# Tuning a nanobody against a single-stranded DNA-binding protein

Target, the single-stranded DNA-binding protein of *Mobiluncus mulieris*: MSKASFDVGITGNLTADPKFSEVKNGCRCYFRIAANDSYRDENGEWQTVRTAFYPCVAWGWLAKEIRDNYHKGDPVVVTGKLEVYQYLSEAAAEEQQIIQIRAEAIGKRIGADVDKE

Starting nanobody: QVQLVESGGGSVQAGGSLRLSCAASGNIYDDYAMGWFRQAPGKEREGVAALDVGDGSTYYADSVKGRFTVSLDNAKNTVYLQMNSLKPEDTALYYCAAGRLIFGEPSTIFRFPLYWGQGTQVTVSA

Folding the sequences together gives this model.
Amino acid sequence: MSKASFDVGITGNLTADPKFSEVKNGCRCYFRIAANDSYRDENGEWQTVRTAFYPCVAWGWLAKEIRDNYHKGDPVVVTGKLEVYQYLSEAAAEEQQIIQIRAEAIGKRIGADVDKE
Amino acid sequence: QVQLVESGGGSVQAGGSLRLSCAASGNIYDDYAMGWFRQAPGKEREGVAALDVGDGSTYYADSVKGRFTVSLDNAKNTVYLQMNSLKPEDTALYYCAAGRLIFGEPSTIFRFPLYWGQGTQVTVSA
Repeated sequence: MSKASFDVGITGNLTADPKFSEVKNGCRCYFRIAANDSYRDENGEWQTVRTAFYPCVAWGWLAKEIRDNYHKGDPVVVTGKLEVYQYLSEAAAEEQQIIQIRAEAIGKRIGADVDKE
Repeated sequence: QVQLVESGGGSVQAGGSLRLSCAASGNIYDDYAMGWFRQAPGKEREGVAALDVGDGSTYYADSVKGRFTVSLDNAKNTVYLQMNSLKPEDTALYYCAAGRLIFGEPSTIFRFPLYWGQGTQVTVSA
């Protein structure tokens, strides 16, 4: 299958503890990032306009680092390749698309302590 | 490309057991899921059981949980469905499927299968 991949960078928060597995050809770690678009309303309270969810996978040494150092809720920055997989929907007889980020780097987002609440 | 060939279907009386096999040809990678669907006459195809090829974790539909077991033999590139305590309502054409493991959940194969087998009939008589 020929696919185009794109360099991407995304910030957000982990939705759950990463799911780490030893697999037959190394290590694998799945995680998901919630990215919120938000604004402050007239009462000073944050309101979320939308949330996007980005499923991610990491392999090898990076998978081990994520297992060891990252947890649900952590504010992160992730860079990597956006991968697109296409399927033919049997019910609709049309192509469906699924996206996943293959992580190349991750870091904790540095900021005020209020971001960790 | 992956080709899937099912075998092991047949007729059995209620309470009996059958073991279905699905031999895969081609490359099955650590980011794949494999699983089983079934389709009874007049009904929509439904997911039954799925397996994460990389770490062996499994998912079962509620209707078969505790009775069916999915497993993988990596050396033979073959996934199995052990069906115990069979009921007449388990009568269906059973299909093997494979696809990418997305979101780390083996049940994603139920929404996004890439490859299908031809099916094997299971008939459970009262």

The site consists of target strands and adjoining loops. Initially, the binder's CDR1 lies against target Val23, Lys24, Asn25 and Trp59, while CDR2 meets target Ser21 and Arg28. CDR3 stretches from target Lys19 and Tyr30 to Pro55, Tyr85, Tyr87 and Ile98. Numbering runs sequentially along each chain, not by an antibody scheme.

All structures and effects described here are computed predictions, not measurements. Each trial alters the working design, the best so far, and is compared with it.

## Trial 1: G54D + G104D

What happens when glycines in CDR2 and CDR3 both become aspartate?

Result: Predicted binding is greatly reduced. Binder Gly54 had grazed target Val23, Lys24 and Arg28, and the Gly104 backbone had hydrogen-bonded to target Lys19. The variant cannot be placed reliably, so its contacts offer no explanation.

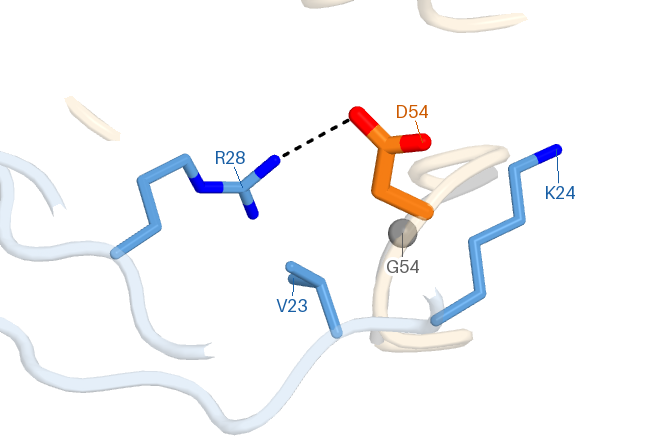
G54D near target Val23, Lys24 and Arg28, with the old side chain gray, the new one orange and target residues blue. Only one of the repeated predictions is pictured each time, with dashes for its possible hydrogen bonds; the text follows the consensus of the predictions, so the two can differ.

## Trial 2: F103D

How does aspartate compare with phenylalanine in CDR3?

Result: It comes out ahead in the prediction and joins the working design. Binder Phe103 rested on target Pro55, whereas Asp103 forms a salt bridge with target Arg32. Binder Ile102 now packs against target Pro55 and Gln100, so the design probably gains a charge pair while keeping the proline covered.

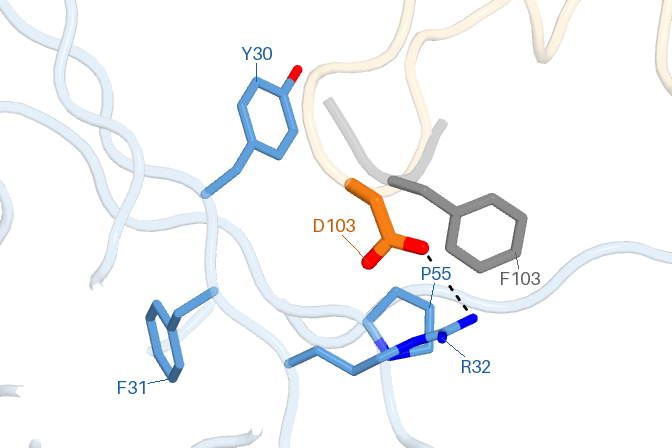
F103D with target Tyr30, Arg32 and Pro55.

## Trial 3: G56D

What does an extra aspartate do in CDR2?

Result: Predicted binding is essentially unchanged, and the change is dropped. Neither residue touches the target consistently. New contacts from binder Val53 and Asn74 to target Lys24 bring no evident benefit.

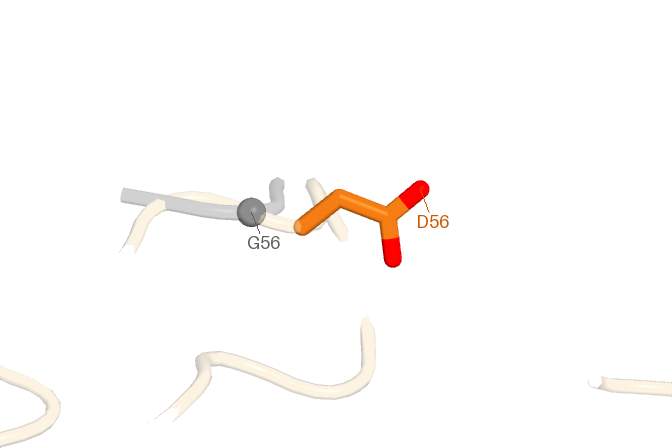
G56D, with no target residue near enough to draw.

## Trial 4: T108S + L114Q

What follows from placing serine and glutamine in CDR3?

Result: The modelled interaction gets stronger, and both changes are kept. Binder position 108 has no lasting target contact either way, and Gln114 lies against target Tyr87 as leucine did. Binder Ile102 loses its contact with target Gln100. These contacts do not explain the gain, and neither change can be credited alone.

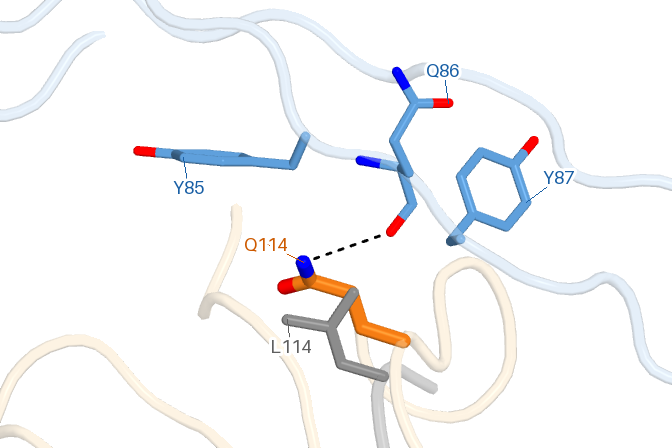
L114Q beside target Tyr85, Gln86 and Tyr87.

## Trial 5: D30Q

How does a neutral amide fare in place of this CDR1 acid?

Result: The prediction stays about level, so binder Asp30 remains. Gln30 keeps the packing against target Trp59 and its backbone hydrogen bond to target Arg28, but gives up target Val23 and Asn25. The charge appears dispensable.

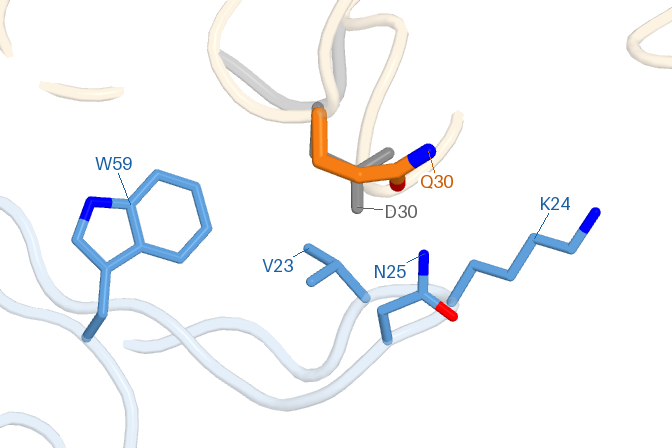
D30Q among target Val23, Lys24, Asn25 and Trp59.

## Trial 6: D30E

What if the same acid is lengthened instead?

Result: Predicted binding holds roughly steady, and aspartate again stays. Binder Glu30 adds packing and hydrogen bonds along target Lys24 and Asn25 but leaves target Trp59, perhaps an even trade.

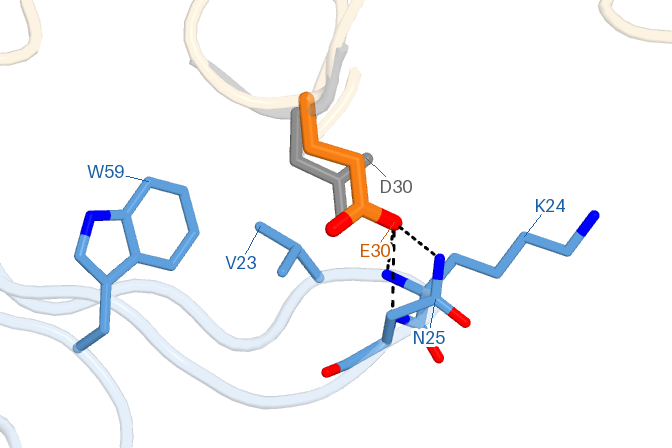
D30E among target Val23, Lys24, Asn25 and Trp59.

## Trial 7: R100Y + P113F

How do two new aromatic rings affect CDR3?

Result: The variant falls far behind in the prediction. Binder Tyr100 retains arginine's packing against target Tyr85 and hydrogen-bonds to target Gln100. However, binder Pro113 had a backbone-to-backbone hydrogen bond with target Leu88, whereas Phe113 only brushes target Tyr87. The nanobody shifts and CDR1 loses target Trp59. These losses may outweigh new salt bridges from CDR2 to target Lys19.

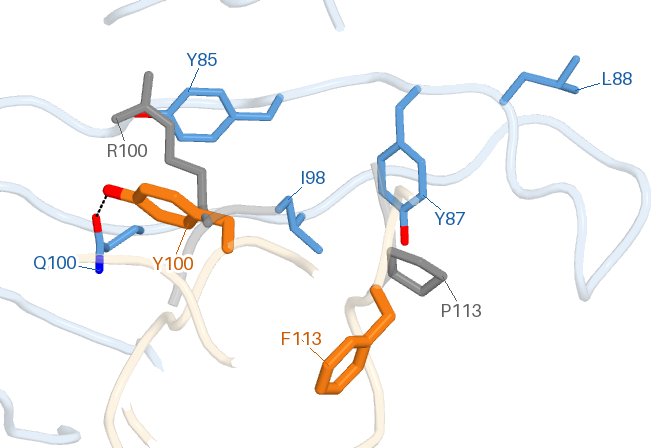
R100Y + P113F with target Tyr85, Tyr87, Leu88 and Gln100.

## Trial 8: D31E + R111E

What comes of putting glutamate into both CDR1 and CDR3?

Result: The modelled interaction is about as strong as before, and neither change is kept. Binder Glu31 still lies on target Trp59, adding a hydrogen bond to it and a salt bridge to target Arg102. That arginine is now also close to binder Arg100, and repulsion may offset the gains. Binder position 111 only skims target Tyr87 in either form.

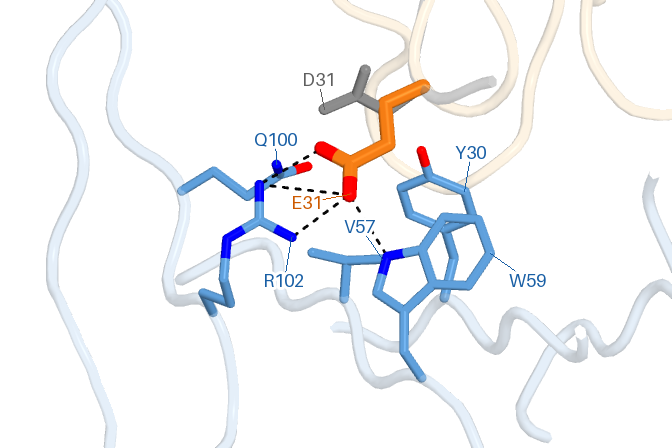
D31E near target Trp59, Gln100 and Arg102.

## Trial 9: D52E + G54V

How does CDR2 respond to a longer acid and a branched side chain?

Result: Predicted binding drops sharply. Binder Glu52 preserves the salt bridge to target Arg28, and Val54 packs against target Val23, which glycine hardly reached. The contacts show no clear cause, though the loop may need glycine's flexibility or the shorter acid.

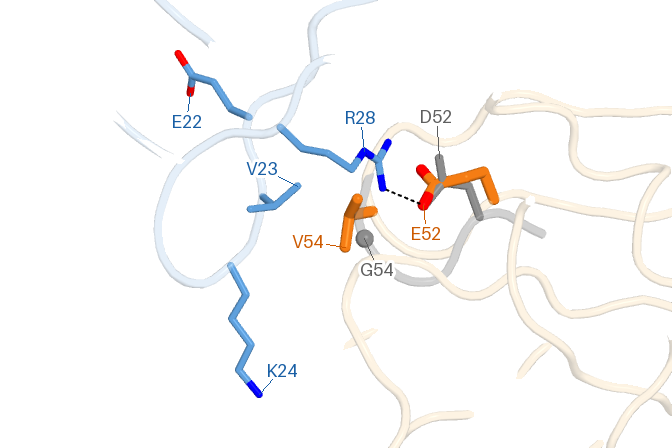
D52E + G54V beside target Glu22, Val23, Lys24 and Arg28.

## Trial 10: R100P + D103F

What if CDR3 takes a proline and regains its original phenylalanine?

Result: The modelled interaction gets much weaker. Binder Pro100 keeps the contact with target Tyr85 and adds target Met1. Binder Phe103 replaces Ile102 on target Pro55, and the salt bridge to target Arg32 disappears. Undoing trial 2 probably accounts for part of the decline, and proline may also constrain the loop.

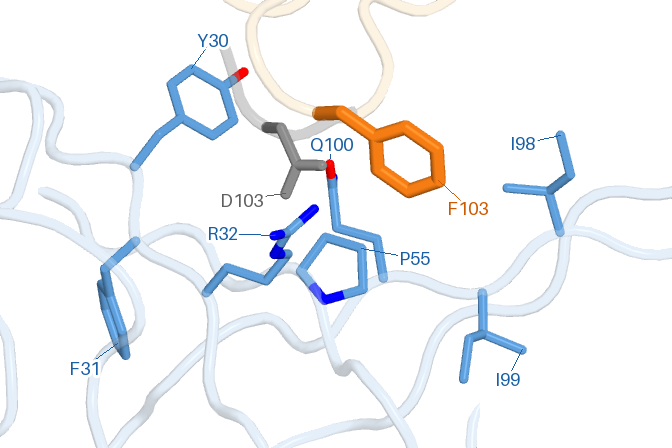
D103F with target Arg32, Pro55 and Gln100.

## Trial 11: D103W

How does tryptophan do at this CDR3 position?

Result: It comes out behind in the prediction. Like phenylalanine, binder Trp103 takes target Pro55 from binder Ile102 and cannot form a salt bridge with target Arg32. This single change supports a preference for an acid over a ring here.

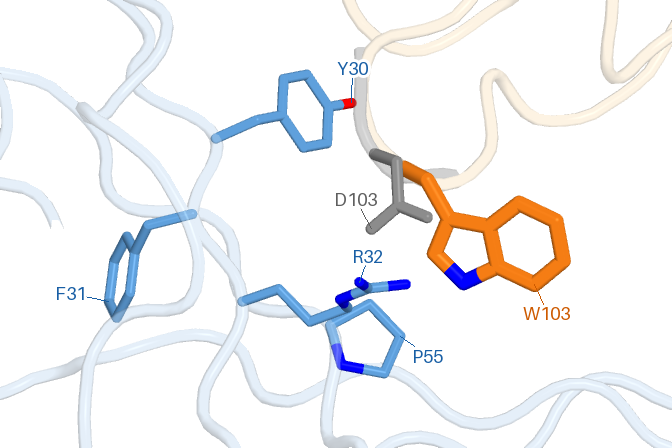
D103W with target Tyr30, Arg32 and Pro55.

## Trial 12: G104D + F112M

What is the effect of bringing aspartate and methionine into CDR3?

Result: Predicted binding is much reduced. Binder Asp104 replaces glycine's backbone hydrogen bond with salt bridges to target Lys19 and Arg28. Binder Met112 keeps phenylalanine's contacts with target Tyr87 and Ile98 and adds Tyr85. Meanwhile, binder Leu101, Ile102 and Asp103 lose target Tyr30, Pro55 and Arg32, respectively, suggesting that the new contacts cost more valuable ones.

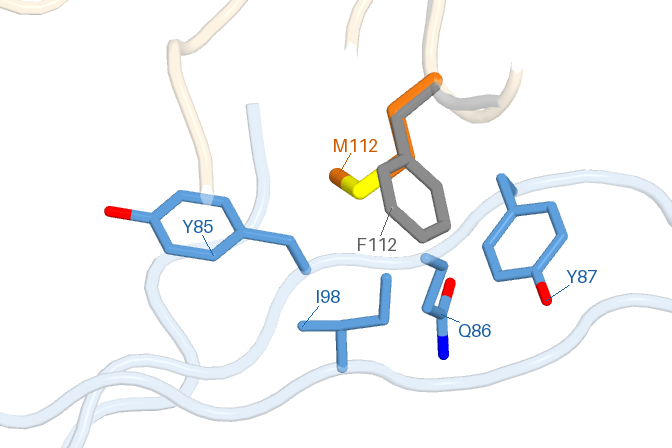
F112M near target Tyr85, Tyr87 and Ile98, with the old binder laid onto the new pose.

## Trial 13: L101W

What happens when a CDR3 leucine grows into tryptophan?

Result: The prediction puts this variant far behind. Binder Trp101 rests on target Tyr30 as leucine did and adds a backbone hydrogen bond to it. Other contacts appear too, but binder Asp103 loses its salt bridge to target Arg32. The bulkier ring may disturb the neighbouring stretch of loop.

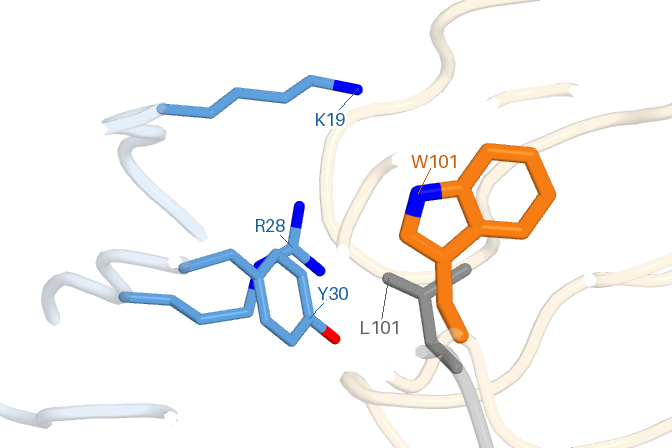
L101W beside target Lys19, Arg28 and Tyr30.

## Trial 14: L101E + D103E

How does CDR3 fare with glutamate at both positions?

Result: The modelled interaction gets weaker. Binder Glu101 stays on target Tyr30, hydrogen-bonds to it and pairs with target Arg28. Binder Glu103 retains the bridge to target Arg32 and adds packing against it and target Pro55. These seemingly favorable contacts leave the decline unexplained.

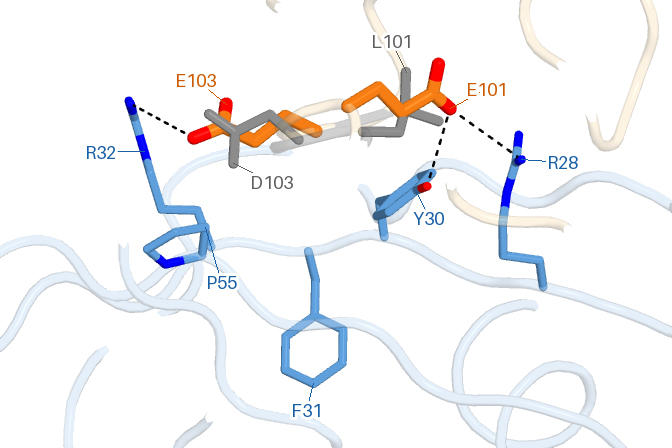
L101E + D103E with target Arg28, Tyr30, Arg32 and Pro55.

## Trial 15: D52Y + G54W

What do two aromatic side chains do in CDR2?

Result: Predicted binding falls steeply, and no dependable placement emerges. Binder Asp52 had paired with target Arg28, with Gly54 lightly touching the target nearby. Lost charge and crowding are both plausible causes, but cannot be separated here.

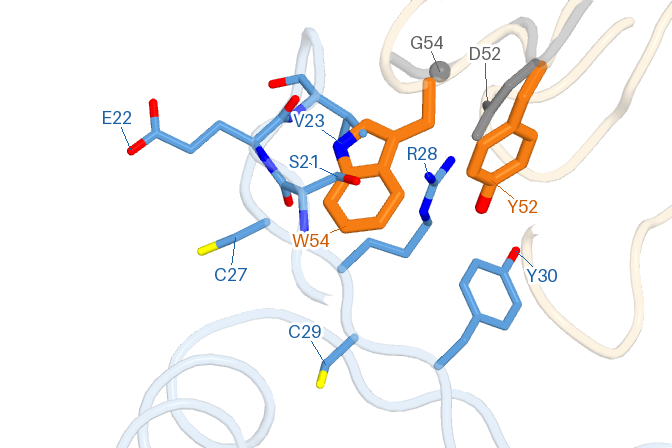
D52Y + G54W near target Ser21, Val23 and Arg28, with the variant laid onto the earlier design's pose.

## The final design

The best design comes from trial 4 and carries F103D + T108S + L114Q. Its predicted binding is greatly improved over the start, and its interface is modelled with confidence.

Final nanobody: QVQLVESGGGSVQAGGSLRLSCAASGNIYDDYAMGWFRQAPGKEREGVAALDVGDGSTYYADSVKGRFTVSLDNAKNTVYLQMNSLKPEDTALYYCAAGRLIDGEPSSIFRFPQYWGQGTQVTVSA

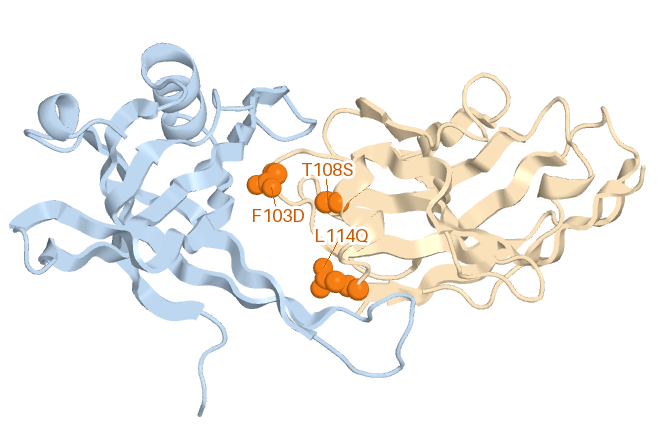
The final complex, with the target pale blue, the binder pale orange and side chains that differ from the start as orange spheres.

## What this target wants

The predictions favor aspartates facing the target's arginines: binder Asp103 at target Arg32, and binder Asp52 and Asp55 at target Arg28. Only Asp103 is supported by single changes.

They also favor keeping the hydrophobic packing of binder Leu101 on target Tyr30, Ile102 on target Pro55 and Ile98, and Phe112 on target Tyr87 and Ile98. Binder Arg100 and Pro113 extend this surface to target Tyr85 and Leu88. Binder Ser108 and Gln114 help when introduced together, while position 30 accepts aspartate, glutamate or glutamine.

On the binder, the predictions disfavor aromatic rings at 103 and tryptophan at 101. Replacing Asp52, Gly54, Arg100 or Gly104 also looks risky, although each was altered only alongside another residue. Added contacts alone are a poor guide, especially when they come at the expense of the salt bridge to target Arg32.